# Side-chain swaps in an antibody against acyl carrier protein

The target is a bacterial acyl carrier protein, which holds growing acyl chains during fatty acid synthesis. The site is mostly helical and strongly acidic, with hydrophobic side chains among the carboxylates and a short loop alongside.

Target sequence: MSNVEERVKKIVAEQLGVKPEDMVNANDSSFVDDLGADSLDTVELVMALEEEFECEIPDDEAEKITTVQQAIDYVTKNAS

Starting antibody Fv: VH: QVQLVQSGAEVKKPGASVKVSCKGSGYTFTSEGIHWVRQAPGQRLEWIGEIQPGVGKAKYNQKFKGRVTLTVDISASTAYMELSSLRSEDTAVYYCARLILTKRDFTTIWGQGTLVTVSS VL: DVVMTQSPLSLPVTPGEPASISCRSSQSVLMGSGMNLLNWYLQKPGQSPQLLIYGASNRASGVPDRFSGSGSGTDFTLKISRVEAEDVGVYYCMQILKSQATFGQGTKVEIK

This is the structural model for those sequences.
């Protein structure tokens, strides 16, 4: 598990109340449909990712980030 | 158009249970949680809980924990709130609501409300 | 539990006059991002609640500009610059920290 992947999964687990062991194979899991996020959870998750990785995730990009892997891919590409 | 349509009014005796339905239409049912709120006559709005339809995960106000159960039927696009061991104090209008927040905007859709009357 | 306290609980007003409603939370509702998880609702007689203000200060779509919200952290204010007859109803503040909502007692605004 890469450093980015590990950090993203930690944030997701903390924000959505998911057990760490359930995050190990969650790369393709949807935040809403598989991990139970509501829109407040999603906004808080985006903000936590922006803070951790010191990057901006505009609303139109945030709409495209629906799975754990998509979050990993976005911050890998866009983090400073 | 996005709508939440609730089941009709109910009259119950103390000790019974009630199950209120909330059917969503005009949007992807699993895309957002459904909140439940009640209002007793002359009283403040009181949050009961929220259910996430995709996973069936619920959060409850501790006041109601043990007496309330939130469920969904995804194929029917319907959420349910069941309140057991009814008391006269449970007489209220029960609402379902969809609360959507983005970083820039907030949308709220409420059901029309369901009056539950608990009388001996 | 986050307790929301409103004042006044009853607010008779003359049409055209300003109105001000206070809401205090027992805990800060300010997120690390700077957003306050504090909304204002109006419940008109016989109706479901309507969103007026979200994030303490943002007017919801379709809400007239005579409504404004302010405050941060624990102390919040809703102002109506010129009350109209259609503004009658009960006003509630609500917080939603960690998706667990609580409401204030409500402020009943009525024409005197």
């Amino acid at each position: 598990m890469s450093n980015v992947e590990e950090r993203v999964k930690k944030i997701v687990a903390e924000q959505l109340g998911v057990k760490p062991e359930d995050m190990v194979n969650a790369n393709d899991s949807s935040f809403v449909d598989d991990l139970g996020a509501d829109s407040l959870d999603t906004v808080e998750l985006v903000m936590a990712l922006e803070e951790e990785f010191e990057c901006e995730i505009p609303d139109d990009e945030a709409e495209k980030i629906t799975t754990v892997q998509q979050a990993i891919d976005y911050v890998t590409k866009n983090a400073s | 158009q996005v709508q939440l349509v609730q089941s009709g009014a109910e009259v119950k005796k103390p000790g019974a249970s009630v199950k209120v339905s909330c059917k969503g239409s005009g949007y992807t049912f699993t895309s957002e949680g459904i909140h439940w709120v009640r209002q007793a006559p002359g009283q403040r709005l009181e949050w009961i809980g929220e259910i996430q339809p995709g996973v069936g995960k619920a959060k409850y106000n501790q006041k109601f924990k043990g007496r309330v159960t939130l469920t969904v039927d995804i194929s029917a696009s319907t959420a349910y709130m069941e309140l057991s061991s009814l008391r006269s104090e449970d007489t209220a209008v029960y609402y379902c609501a969809r609360l959507i927040l983005t970083k820039r905007d907030f949308t709220t859709i409420w059901g029309q409300g369901t009056l539950v009357t608990v009388s001996s | 539990d986050v307790v929301m306290t409103q004042s006044p609980l009853s607010l008779p007003v003359t049409p055209g006059e300003p109105a001000s409603i206070s809401c205090r939370s027992s805990q800060s509702v300010l997120m690390g991002s700077g957003m306050n998880l504090l909304n204002w609702y109006l419940q008109k007689p016989g109706q479901s609640p309507q969103l007026l203000i979200y994030g303490a200060s943002n007017r919801a779509s379709g809400v007239p500009d005579r409504f404004s919200g302010s405050g941060s952290g624990t102390d919040f204010t809703l102002k109506i610059s010129r009350v109209e007859a259609e503004d009658v109803g009960v006003y509630y503040c609500m917080q939603i920290l960690k998706s667990q909502a609580t409401f204030g007692q409500g402020t009943k605004v009525e024409i005197k």

Binder residues carry H: for the heavy chain or L: for the light chain, and target residues have no prefix. Numbering is sequential along each chain. All structures and binding effects here come from computation rather than measurement.

In the starting model, H:E32 and H:L101 hydrogen-bond to S39, H:V55 rests near G36, and L:M31 lies against M47. H:K103 and H:R104 form salt bridges with E50 and D59, respectively. Each step modifies the incumbent, the best design so far, and is judged against it.

## Step 1: H:Q52T and H:L101K

In silico, the affinity of the H:Q52T, H:L101K variant declines relative to the incumbent. Originally H:Q52 rests on D38, while H:L101 contacts L40 and bonds to S39 through its backbone. The variant cannot be placed reliably. A charge beside hydrophobic L40 may be costly, but the two swaps cannot be separated here.

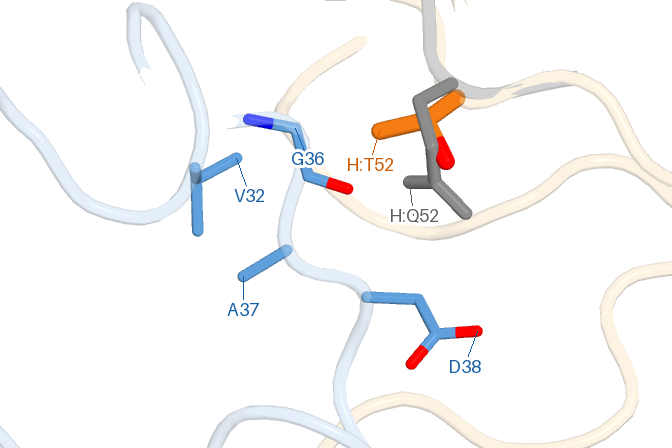
H:Q52T laid onto the earlier pose near G36, A37 and D38, with the old side chain gray, the new one orange and target residues blue. Throughout, dashed lines are the polar contacts of just the one model drawn; the description keeps to bonds found in a majority of the models.

## Step 2: H:K103M

The binding outlook for H:K103M is likely negative. Lysine lies against M47, pairs with E50 and hydrogen-bonds to the I57 backbone. Methionine can replace neither polar interaction, which may matter in this incumbent, although its own position is uncertain.

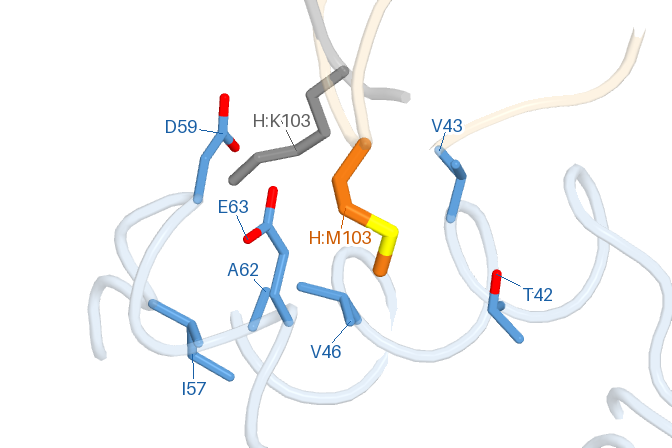
H:K103M with target residues V43, V46, I57 and D59.

## Step 3: L:G32R

Introduced into the binder, L:G32R gives a predicted affinity that is conserved. Glycine has no steady contact, and arginine only grazes E14, Q15 and E51, while L:M35 gains contact with M47. Merely bringing a positive charge near acids is apparently not enough. The starting design remains the incumbent.

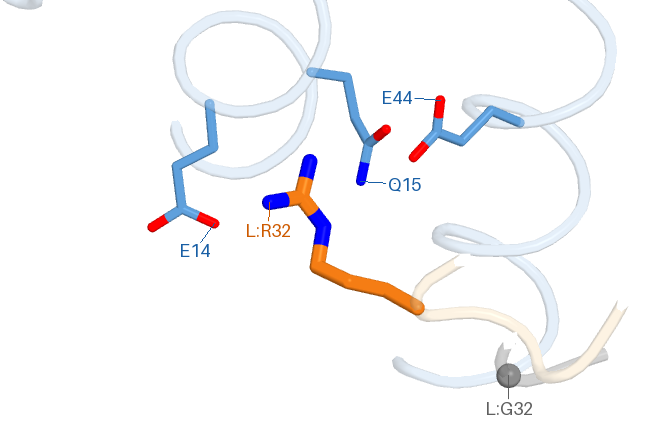
L:G32R with target residues E14, Q15 and E44.

## Step 4: H:K103Y

Modelled with the target, the H:K103Y variant is seemingly a weaker binder. No dependable arrangement emerges. Tyrosine cannot reproduce the lysine's salt bridge to E50, and its rigid ring may fit poorly beside M47.

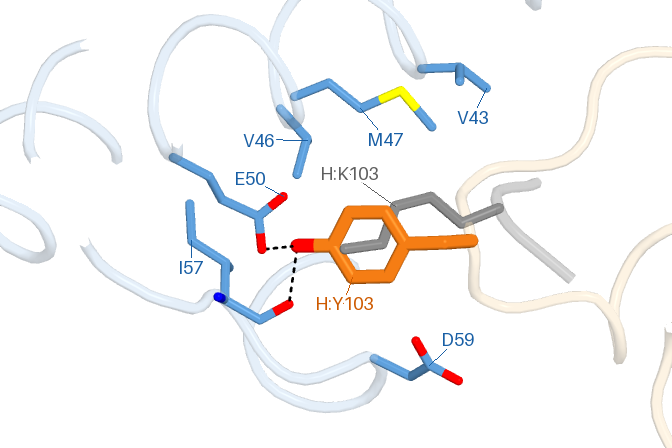
H:K103Y with target residues M47, E50, I57 and D59.

## Step 5: H:L101E

Relative to the incumbent, H:L101E is predicted to disfavor complex formation. The glutamate's contacts are unresolved, but it replaces a leucine that lies against L40. Variants with either charge here have now lost ground, suggesting a preference for a nonpolar side chain.

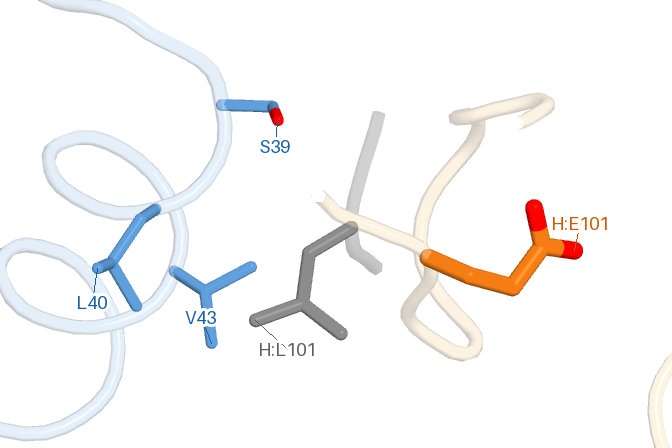
H:L101E laid onto the earlier pose near S39, L40 and V43.

## Step 6: H:E32N and H:L99S

If H:E32N and H:L99S are made, binding is likely to be poorer. H:E32 hydrogen-bonds to both the backbone and side chain of S39, which H:L99 only brushes. The shorter asparagine might miss those bonds, but with two swaps and no trustworthy geometry, the cause stays open.

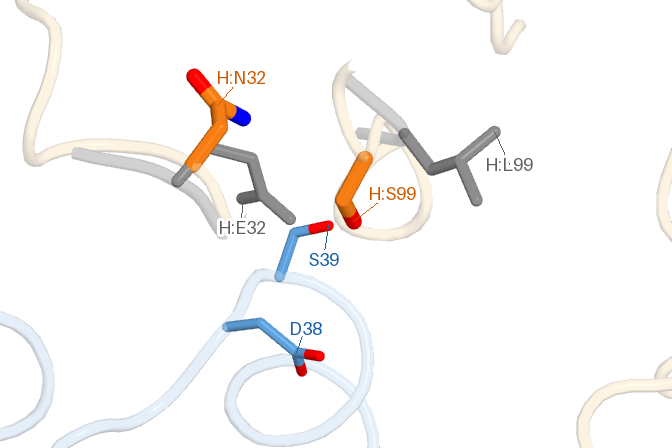
H:E32N and H:L99S laid onto the earlier pose near D38 and S39.

## Step 7: L:M31Y

With L:M31Y, computed affinity falls below the incumbent's. The original methionine nestles against M47, whereas the model cannot settle where the variant sits. A flexible chain may follow this surface better than a broad aromatic ring.

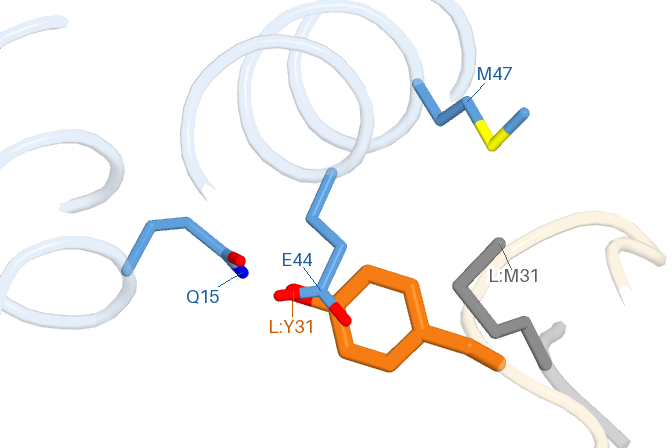
L:M31Y laid onto the earlier pose near Q15, E44 and M47.

## Step 8: H:K103A

For H:K103A, the binding outlook is likely negative. The complex is poorly defined, but alanine is presumably too short to replace the lysine's contacts with M47, E50 and I57. Like methionine and tyrosine, it removes this incumbent's only salt bridge to E50.

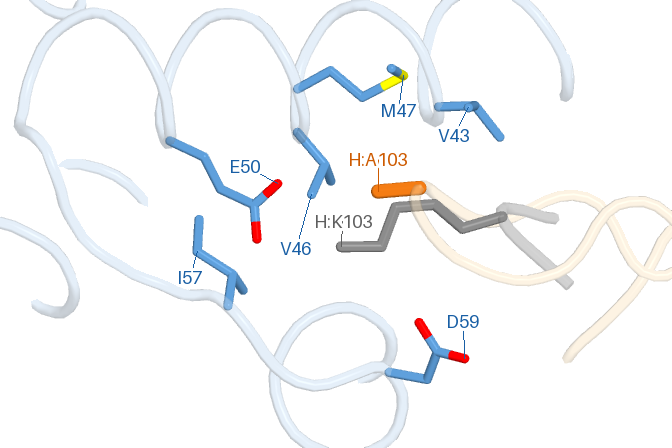
H:K103A with target residues M47, E50 and I57.

## Step 9: H:V55N

Introducing H:V55N compromises predicted affinity. Valine sits against D33, D34 and G36, while asparagine's placement is unclear. Even beside acidic residues, a compact nonpolar group may fit better than an amide that must shed water.

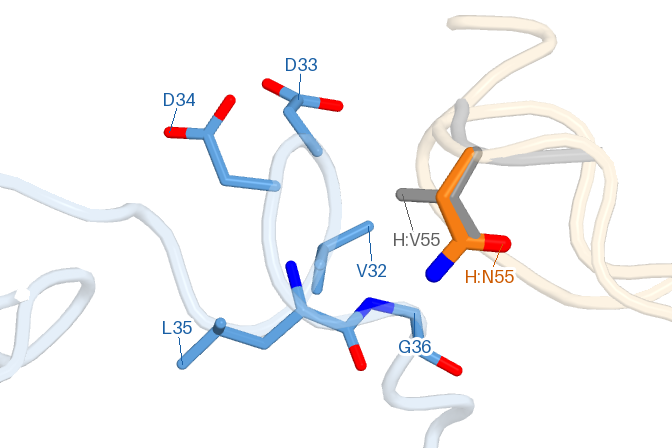
H:V55N laid onto the earlier pose near D33, D34 and G36.

## Step 10: L:G34R

In the modelled complex, the L:G34R variant appears to be a far stronger binder. Where glycine makes no steady contact, arginine lies along M47 and forms a salt bridge with E50. Its hydrocarbon stem and charged tip plausibly suit this pairing of a hydrophobic residue with an acid.

Elsewhere, H:K57 gains packing against G36 and H:R104 against D59, while L:S33 loses its contact with M47. This variant becomes the incumbent.

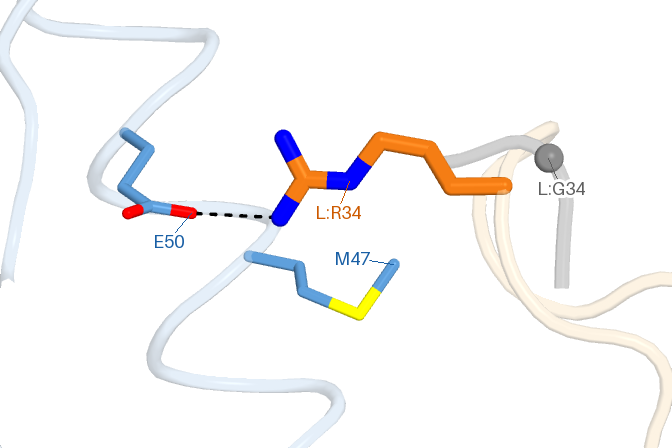
L:G34R with target residues M47 and E50.

## Step 11: H:V55L and H:K57N

Together, H:V55L and H:K57N seem to disfavor complex formation in the model. Leucine keeps valine's contacts with D34 and G36 and adds L35, but asparagine only skims G36, where lysine rested. That loss may outweigh the gain, though neither swap is tested alone. Both are dropped.

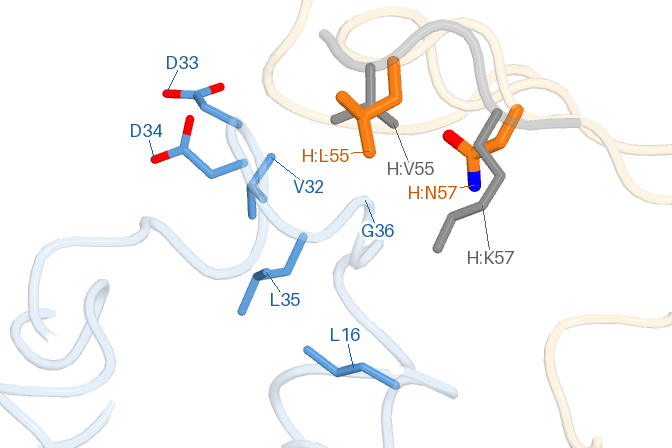
H:V55L and H:K57N with target residues D34, L35 and G36.

## Step 12: L:G32R

If L:G32R is made in the present incumbent, binding is likely to be better. Glycine scarcely reaches M47, whereas arginine lies against E44, M47 and A48 and forms salt bridges with E44 and E51.

The same swap is neutral in step 3, and the backgrounds differ only by L:G34R. That arginine may hold the loop where a second one can reach its partners, so a neutral swap can deserve another test once its neighbors change. L:G32R is carried forward.

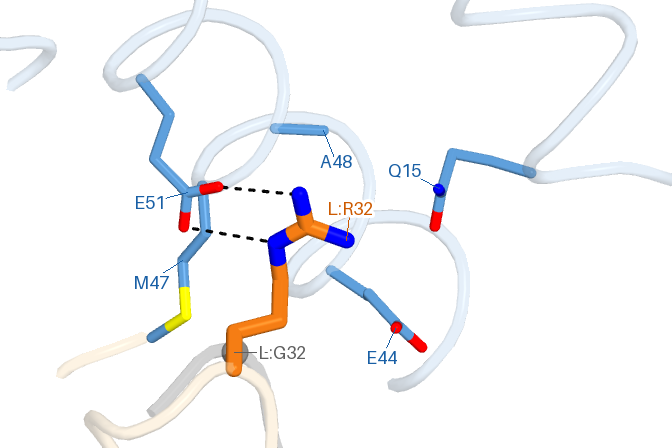
L:G32R with target residues E44, M47, A48 and E51.

## Step 13: H:G54S

In silico, H:G54S improves affinity over the incumbent. Glycine only brushes D33, while serine rests against it and hydrogen-bonds to the V32 backbone. H:Q52 also gains contact with G36 and a bond to the A37 backbone. A small hydroxyl seems well suited to this exposed main chain, and the swap is kept.

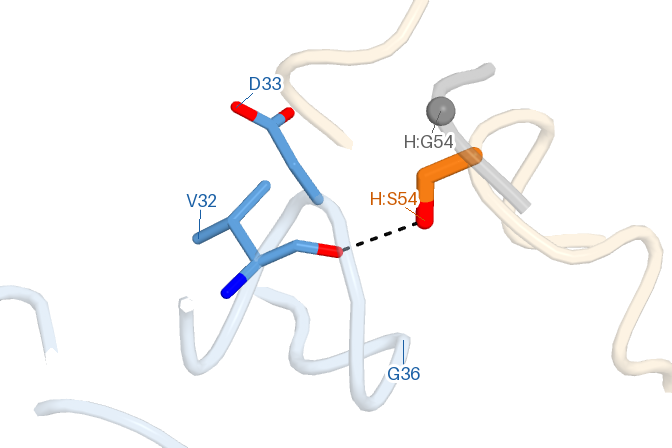
H:G54S with target residues V32, D33 and G36.

## Step 14: H:E32H

The predicted binding outlook for H:E32H is strongly negative. Glutamate contacts D38 and hydrogen-bonds to S39, but histidine finds no steady partner. The H:L101 bond to S39 and the H:S54 packing against D33 also disappear. Glutamate therefore seems to anchor the region, repaying any repulsion from nearby D38. The incumbent stands.

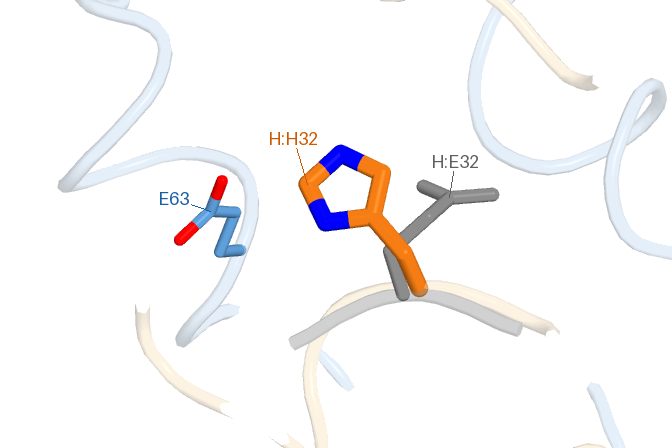
H:E32H, with the old binder laid onto the new pose and target residue E63 drawn.

## Step 15: H:I100V and H:K103M

Introduced together, H:I100V and H:K103M give improved predicted affinity. H:V100, like the isoleucine before it, only grazes S39. In this incumbent, H:K103 pairs with D59 rather than E50. Methionine gives up that salt bridge, stays against D59 and adds V43, V46 and M47. H:Q52 also gains packing against A37 and D38.

H:K103M alone loses in step 2. With L:R34 now pairing with E50, the position may be free to exchange charge for hydrophobic contact, although a contribution from H:I100V cannot be excluded. Both swaps are kept.

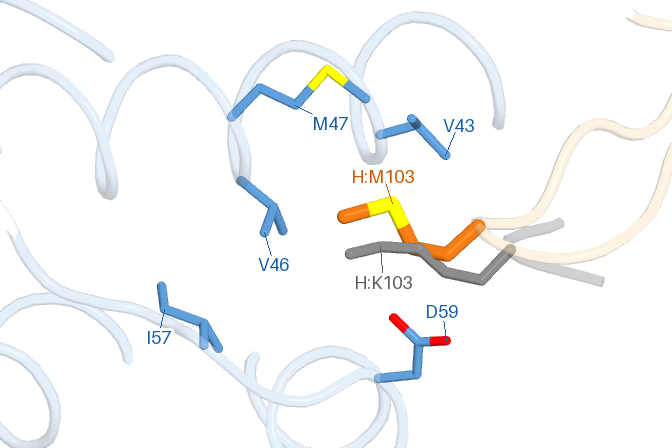
H:K103M with target residues V43, V46, M47 and D59.

## The resulting design

The best design combines L:G34R, L:G32R, H:G54S, H:I100V and H:K103M. It is predicted to bind far better than the start, and its interface is modelled with confidence.

Final sequence: VH: QVQLVQSGAEVKKPGASVKVSCKGSGYTFTSEGIHWVRQAPGQRLEWIGEIQPSVGKAKYNQKFKGRVTLTVDISASTAYMELSSLRSEDTAVYYCARLVLTMRDFTTIWGQGTLVTVSS VL: DVVMTQSPLSLPVTPGEPASISCRSSQSVLMRSRMNLLNWYLQKPGQSPQLLIYGASNRASGVPDRFSGSGSGTDFTLKISRVEAEDVGVYYCMQILKSQATFGQGTKVEIK

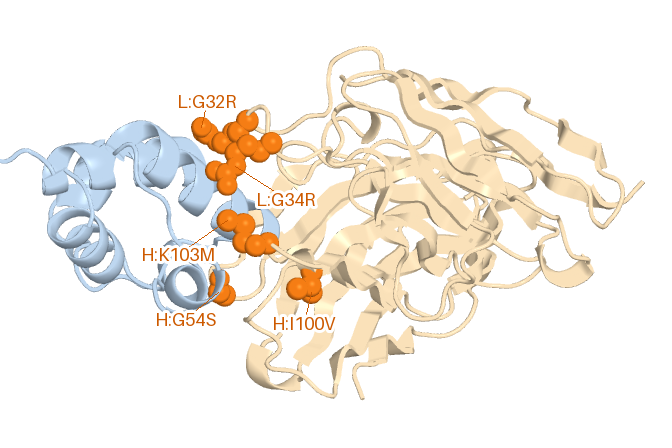
The final complex, with the target pale blue, the binder pale orange and side chains that differ from the start as orange spheres.

## What this target wants

The predictions favor long, positive side chains around M47, with L:R34 reaching E50 and, once that is present, L:R32 reaching E44 and E51. L:K98 and H:R104 add salt bridges to E44 and D59. The hydrophobic patch takes nonpolar partners: H:L101 against L40 and V43, and L:M31 against M47. H:M103 is favored only in the later background, alongside H:V100, while lysine fares better in the starting one.

Around the target's loop, the models favor precise hydrogen bonds, from H:E32 to S39 and from H:S54 and H:Q52 to the backbone, with compact H:V55 beside them.

The predictions argue against replacing H:E32, putting a charge at H:L101, an aromatic ring at L:M31 or an amide at H:V55, and leaving E50 without a positive partner.